Interviewer: The target is 6,7-dimethyl-8-ribityllumazine synthase from Alphaproteobacteria.

Target sequence: MEKKILIINANYYQDISDRLVAGATNYLKENGIDYKVINVPGALEISSAINSIISNNTLNDNDIGFIAIGCVVRGETSHYDIVANESAAGLTQLSISKNIIVTNSILTVENKQQALDRSLDDTTNKGYHAAYACNLLLDIKNGKF

Starting minibinder: QPPPEPPFFTEEDMKLRRAFAKYLVENGNRKGLFLFALALTSDDPFDFKANKDILGDEWADYLAEAFQEFLREQQ

In silico complex, binder last:
């Protein structure tokens, strides 16, 4: 069964999101997993983008996983609580209603330094973690324990 | 001794994550699996109180209950 992972990248904070995408793609390349990066303007758009993709591709693609990438910074992101809470709620509702694996690398941080610390160029990168988790759970969902 | 070099999960952490995910699949708990996917990349995916920001109170509590049942069935 061939896996494909779609990275849905909210690039509002492009310097952070580029680092997270690089972490995710480093993992996926290391493991020979097919992937595609799809950019959206902000974290609120991630769940609707995934829903649109699923609606257009609900055919026999049976090994697709999603990685949500973004960054929301308190005090810099206008309407921080709305963006952080609604993006998380959108992903939760979508995941359980559509039976899809979505792993989360949307950073919701108090300041940009915390986001930098979570997007280092090493295996502590949260994008790398999200790609690892997505691959793991796709395997388990398909009976590969 | 220096701290373990994370890739982010030790082999023991990976065993527990795999075992819990396997438990969810084997028990037909599809919602649990998809919720766990969202929580898995937090600093501690088994700190379901901390995961309330990601999942909301209801679904974080749901996942926590599933994990406690899993622990009881481990042995």
């Amino acid at each position: 069964m061939e896996k494909k992972i779609l990275i849905i990248n909210a690039n509002y904070y492009q310097d952070i999101s580029d680092r997270l995408v690089a972490g995710a793609t480093n993992y996926l390349k290391e493991n020979g997993i097919d992937y595609k990066v799809i950019n959206v303007p902000g974290a609120l758009e991630i769940s609707s983008a995934i829903n649109s993709i699923i609606s257009n591709n609900t055919l026999n693609d049976n090994d697709i996983g999603f990685i949500a990438i973004g960054c929301v910074v308190r005090g810099e992101t206008s309407h921080y609580d709305i963006v952080a809470n609604e993006s998380a709620a959108g992903l939760t509702q979508l995941s359980i209603s559509k039976n899809i694996i979505v792993t989360n690398s949307i950073l919701t941080v108090e300041n940009k330094q915390q986001a930098l610390d979570r997007s280092l160029d090493d295996t502590t990168n949260k994008g790398y973690h999200a790609a690892y988790a997505c691959n793991l759970l796709l395997d388990i969902k398909n009976g590969k324990f | 001794q220096p701290p373990p070099e994370p890739p982010f999960f030790t082999e023991e952490d990976m065993k527990l994550r795999r075992a819990f995910a396997k438990y969810l699949v084997e028990n037909g708990n599809r919602k649990g699996l998809f919720l766990f996917a969202l929580a898995l990349t937090s600093d501690d995916p088994f700190d379901f109180k901390a995961n309330k920001d990601i999942l909301g109170d209801e679904w974080a509590d749901y996942l926590a209950e599933a994990f406690q049942e899993f622990l009881r069935e481990q042995q």

Designer: All the structures and shifts in binding here are computed, not measured.

Interviewer: Can I make P7V and E26D in the binder without losing binding?

Designer: No, predicted binding drops. Position 7, in a loop, trades a graze of the target's Thr123 for one of His129, while position 26 in helix 1 still just brushes Phe145. The binder's neighboring Phe8 loses its packing against His129 and Tyr132, which may be the cost.

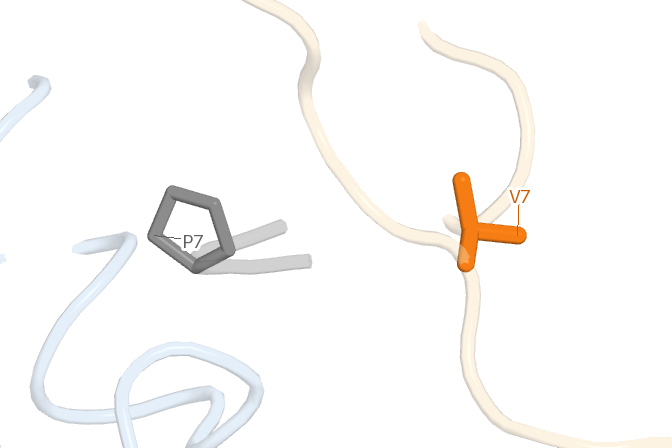
P7V, with the old binder laid onto the new pose, the old side chain gray and the new one orange; no target residue, otherwise blue, is near enough to draw. In every panel, a dashed line is a polar contact in that particular model; the description keeps to bonds found in a majority of the models.

Interviewer: How would you classify R30H with L33I: enhancing, neutral or detrimental?

Designer: Detrimental, in the prediction. In helix 2, His30 loses arginine's light touch on the target's Asn99. Leu33 packs against the target's Ile101 and Lys141, whereas Ile33 only skims Ile101 and Leu137. Branching nearer the backbone may fit less well, although the binder's Phe8 gains contact with Thr123.

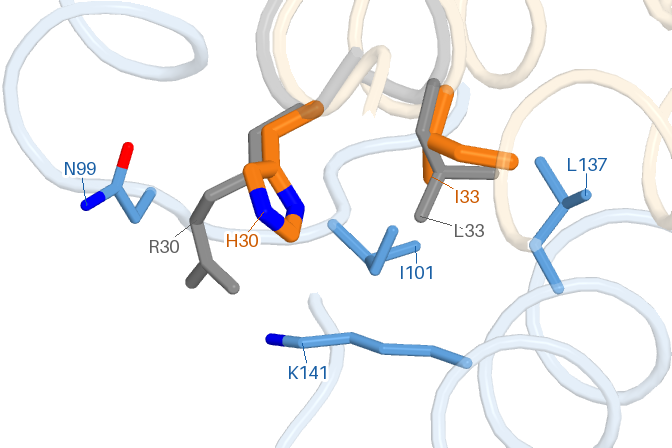
L33I and R30H beside the target's Asn99, Ile101, Leu137 and Lys141.

Interviewer: Do F8D and I54V improve the fit?

Designer: No, modelled binding worsens. Phe8 lies against the target's Tyr128, His129 and Tyr132, and a small, charged aspartate makes no lasting contact there. Val54 in helix 3 keeps the backbone hydrogen bond to the target's Thr92, so I suspect the missing ring. The binder's Pro7 picks up His129 as its Thr41 lets go of it.

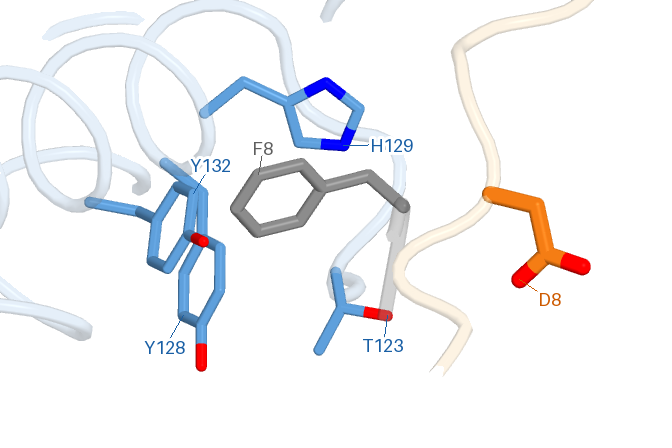
F8D with the target's Thr123, Tyr128, His129 and Tyr132.

Interviewer: Is it safe to order K22D with L38M?

Designer: No, predicted binding falls sharply, and the binder can't be placed reliably. In the incumbent, Lys22 in helix 1 rests on the target's Phe145, and Leu38 in helix 2 nestles against Leu91, Thr92 and Val102. Aspartate lacks lysine's long hydrocarbon stretch, and methionine is more flexible than leucine. Either could matter.

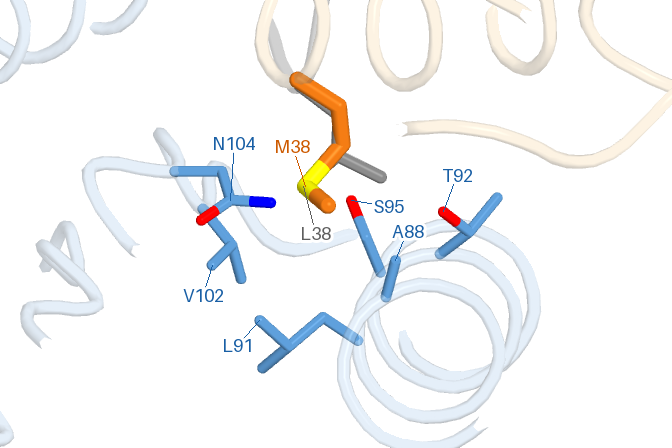
L38M among the target's Ala88, Leu91, Thr92, Ser95, Val102 and Asn104.

Interviewer: Where does A37G fall?

Designer: It's predicted to be detrimental. Ala37 in helix 2 sets its methyl against the target's Ile101, while glycine only grazes Val102, Thr103, Asn104 and Leu137. The binder's Leu33 also loses Ile101, and its Phe8 loses Tyr132. This change comes alone, so the methyl seems to count, probably for both packing and helix stability.

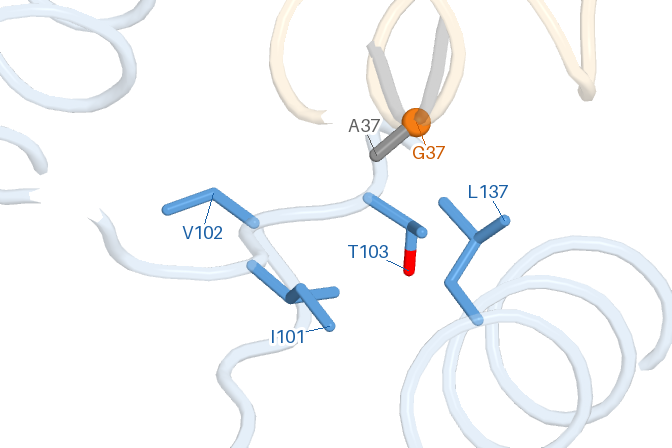
A37G near the target's Ile101, Val102, Thr103 and Leu137.

Interviewer: Do F8L and L55I make the surfaces more complementary?

Designer: No, computed binding weakens. Leu8 leaves the target's aromatic patch and merely brushes Thr124. Position 55 in helix 3 has only a glancing contact with the target's Thr92 either way. That suggests hydrophobicity alone can't replace a flat ring at position 8.

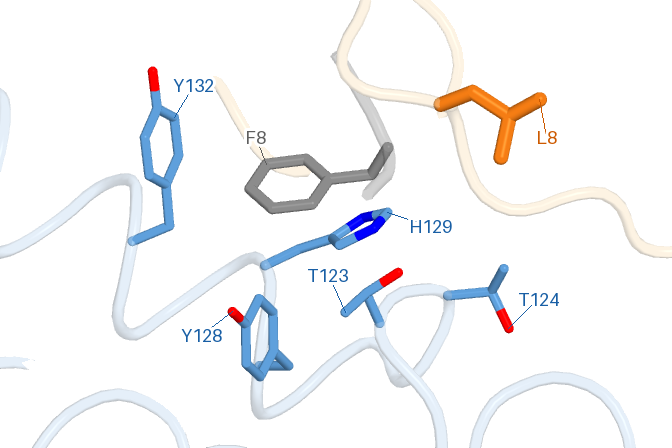
F8L with the target's Thr123, Thr124, Tyr128, His129 and Tyr132.

Interviewer: Can I count on keeping binding with P7S and V25L?

Designer: No, a large drop is expected. Ser7 loses proline's faint contact with the target's Thr123. Leu25 in helix 1 still meets the target's Ile140, as valine does, but the binder's Leu33 comes off Ile101 and Lys141, and its Ala37 moves from Ile101 to Leu137. The extra bulk may displace helix 2, though a looser loop could contribute.

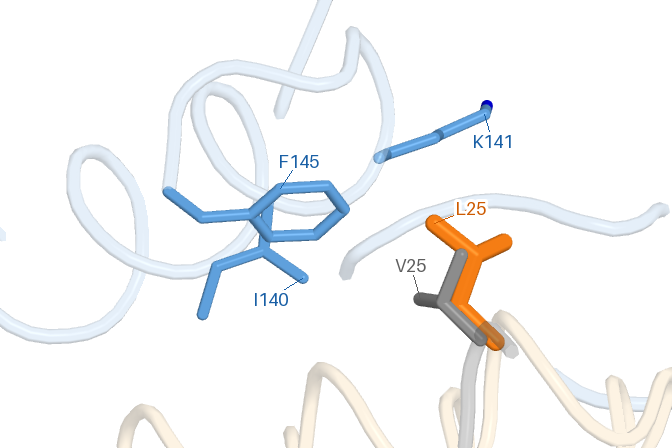
V25L beside the target's Ile140, Lys141 and Phe145.

Interviewer: How do you class R18S with D43Q?

Designer: As detrimental to predicted affinity. Arg18 in helix 1 packs against the target's Leu136, while the short serine hardly reaches Leu136 or Ile140. In the loop after helix 2, neutral Gln43 gives up aspartate's salt bridge to the target's Lys126. Both losses plausibly outweigh a new contact between the binder's Pro7 and Thr124.

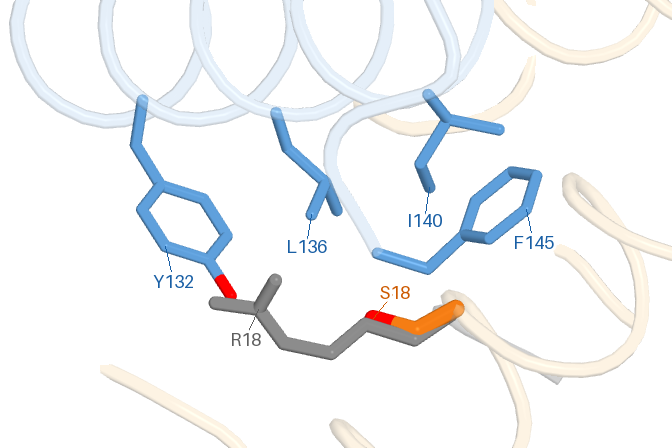
R18S near the target's Tyr132, Leu136, Ile140 and Phe145.

Interviewer: Do R18E and A37L give a better match?

Designer: No, modelled binding is far worse, with no trustworthy pose. Glutamate reverses the charge of the side chain lying on the target's Leu136, and leucine may overfill alanine's space against Ile101. I can't separate the two.

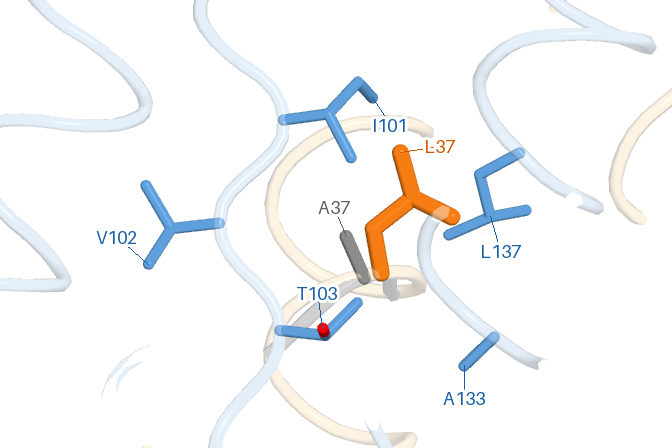
A37L laid onto the earlier design's pose, with the target's Ile101, Val102, Thr103, Ala133 and Leu137.

Interviewer: Could I order F8Q with T41H without worry?

Designer: No, the prediction is weaker binding. Gln8, like aspartate and leucine, fails to hold the target's aromatic patch. In the loop after helix 2, His41 keeps threonine's hydrogen bonds to the target's Asn104 backbone and Lys126, but packs against Asn104 and Ser105 instead of His129 and Ala130. Both changes thus give up His129, which may explain the drop.

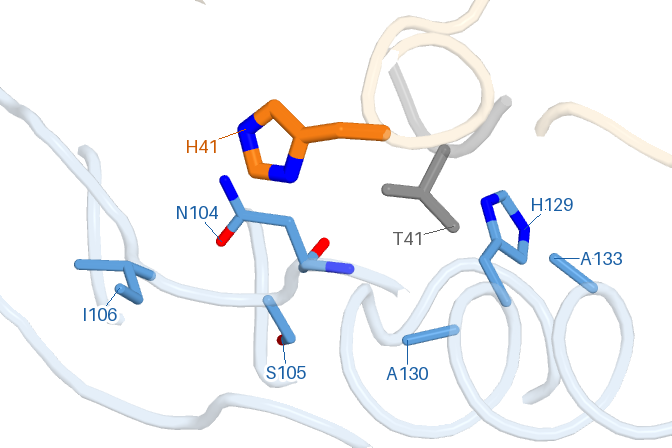
T41H among the target's Asn104, Ser105, Ile106, His129, Ala130 and Ala133.

Interviewer: What's the verdict on K22Y with A37R?

Designer: Strongly detrimental, as computed, and the complex has no dependable arrangement. Tyrosine could in principle stack on the target's Phe145, where lysine lies, but arginine puts bulk and charge into alanine's small, nonpolar spot by Ile101. Crowding would fit the A37L variant too, though neither isolates it.

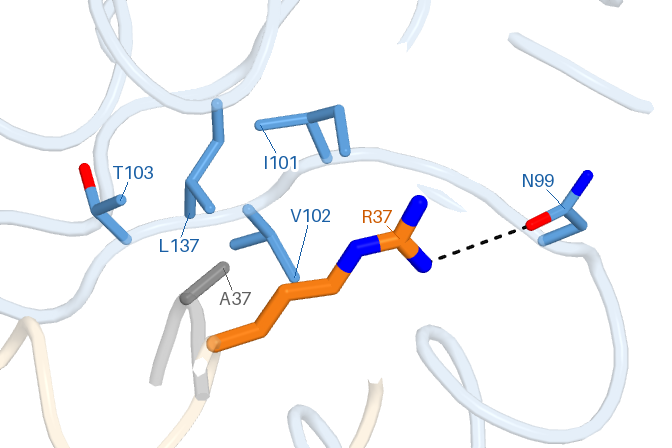
A37R with the target's Asn99, Ile101, Val102, Thr103 and Leu137.

Interviewer: Does complementarity improve with L33Q and S42W?

Designer: No, predicted binding is much worse, and the placement is too uncertain to read contacts. Glutamine puts a polar amide where leucine covers the target's Ile101 and Lys141. Tryptophan adds a large ring to a loop whose serine only skims the target's Lys126. Either might upset the fit.

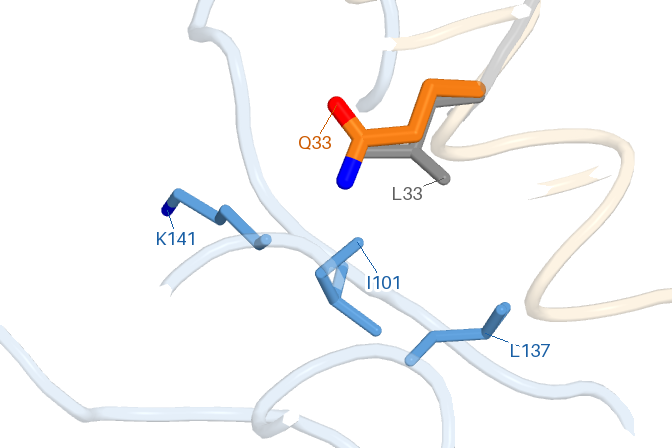
L33Q laid onto the earlier design's pose, near the target's Ile101, Leu137 and Lys141.

Interviewer: Will binding hold with K22R and L38A?

Designer: No, it's expected to fall steeply, again without a credible pose. Arginine preserves the charge and long chain beside the target's Phe145, while alanine removes most of what meets Leu91, Thr92 and Val102. I suspect that cavity, but both variants at position 38 also replace Lys22, so the cause stays open.

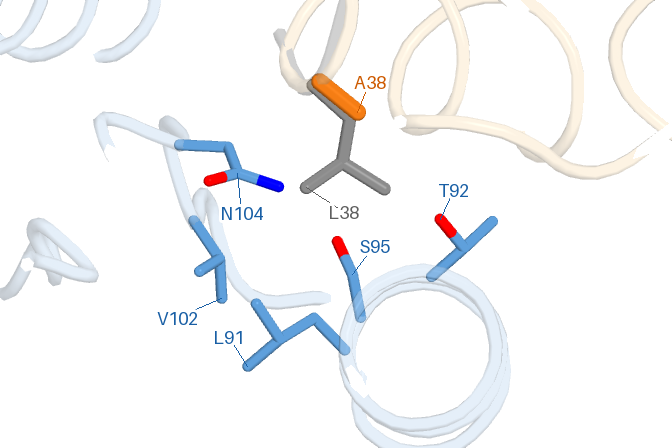
L38A with the target's Leu91, Thr92, Ser95, Val102 and Asn104.

Interviewer: Is F9G with F34S enhancing, neutral or detrimental?

Designer: Enhancing, by prediction, and this variant becomes the incumbent. Gly9 gives up the loop's Phe9 contact with the target's Tyr132. In helix 2, Phe34 spreads over the target's Ser95, Ile96, Asn99, Ile100 and Ile101, whereas Ser34 packs on Ser95 and hydrogen-bonds to the backbones of Ser95 and Ile100. Exposed backbone may suit a small hydroxyl better than a ring, though Gly9 could share the credit.

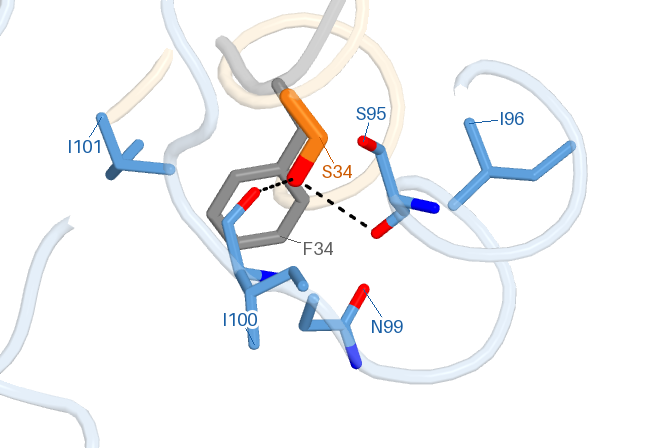
F34S beside the target's Ser95, Ile96, Asn99, Ile100 and Ile101.

Interviewer: Does L40I improve the fit of that incumbent?

Designer: Yes, modelled binding improves, and the change is carried forward. Leu40 in helix 2 meets the target's Ala133 and Leu137, while isoleucine packs only against Leu137 here. Its shape may suit this hydrophobic surface better, but the contacts don't explain the gain.

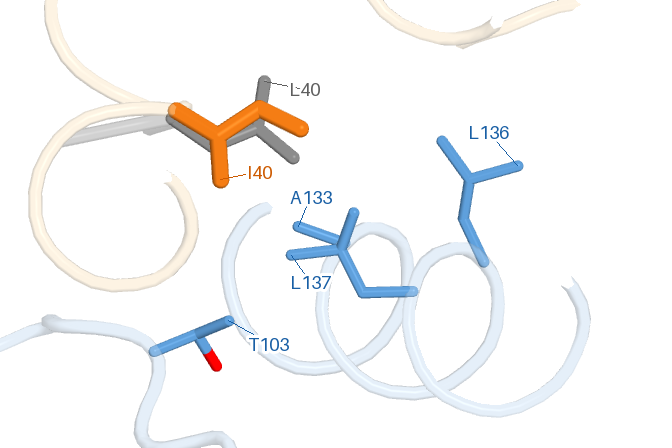
L40I near the target's Thr103, Ala133, Leu136 and Leu137.

Interviewer: Can I add R17E and R30E without losing binding?

Designer: Yes, predicted binding improves, so both join the incumbent. Position 17 in helix 1 has no lasting target contact before or after. Glu30 keeps arginine's packing against the target's Asn99 and adds a hydrogen bond, for which a carboxylate and an amide are well matched. That may be the gain, but the pair also makes the binder more negative.

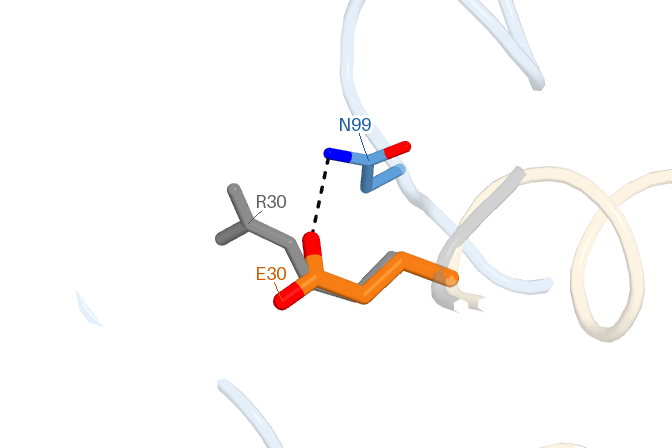
R30E beside the target's Asn99.

Interviewer: How would you classify A21F with V25K?

Designer: Strongly detrimental in the prediction, so the incumbent stays. Ala21 and Val25 in helix 1 both rest on the target's Ile140. Phe21 extends that contact to Leu136 and Leu137, and Lys25 to Lys141 and Phe145. Yet the binder's Leu33 loses Ile101 and Lys141, and its Ala37 loses Ile101, just as in the V25L variant. Added bulk here seems to pry helix 2 away.

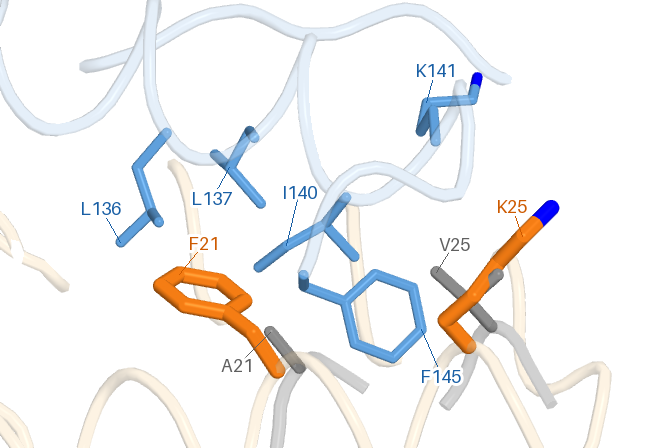
A21F and V25K with the target's Leu136, Leu137, Ile140, Lys141 and Phe145.

Interviewer: Which design is best overall?

Designer: The one carrying F9G, R17E, R30E, F34S and L40I. It's predicted to bind far better than the start, with a confidently modelled interface. Ile40 now meets the target's Ala133 as well as Leu137, Leu38 adds a backbone hydrogen bond to Val102, and Asp43's salt bridge to Lys126 no longer appears.

Final sequence: QPPPEPPFGTEEDMKLERAFAKYLVENGNEKGLSLFALAITSDDPFDFKANKDILGDEWADYLAEAFQEFLREQQ

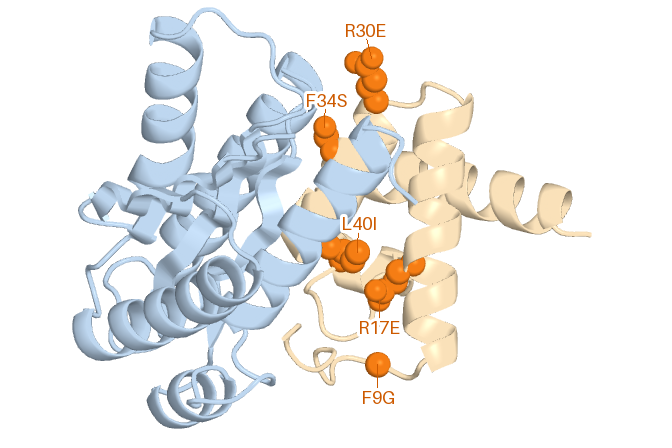
The final complex, with the target pale blue, the binder pale orange and side chains that differ from the start as orange spheres.

Interviewer: What does this target want from a binder?

Designer: The predictions favor a closely seated helix 2, with binder Leu33 and a small Ala37 against the target's Ile101, Leu38 against Leu91, Thr92 and Val102, and Ile40 against Leu137. They favor polar partners nearby: Glu30 for Asn99, Ser34 for the backbone of Ser95 and Ile100, and Thr41 for the backbone of Asn104.

Elsewhere, the best design keeps aromatic Phe8 on the target's His129 and Tyr132, long-chained Arg18 and Lys22 on Leu136 and Phe145, and compact Ala21 and Val25 on Ile140. Its Lys31, Leu35 and Trp59 cover the target's Ile96, but go untested.

The predictions argue against removing the ring at binder position 8, shrinking or enlarging Ala37, replacing Leu33 or Leu38, and adding bulk at 21 and 25. Only A37G and L40I are tested alone, so the other preferences are inferred from pairs.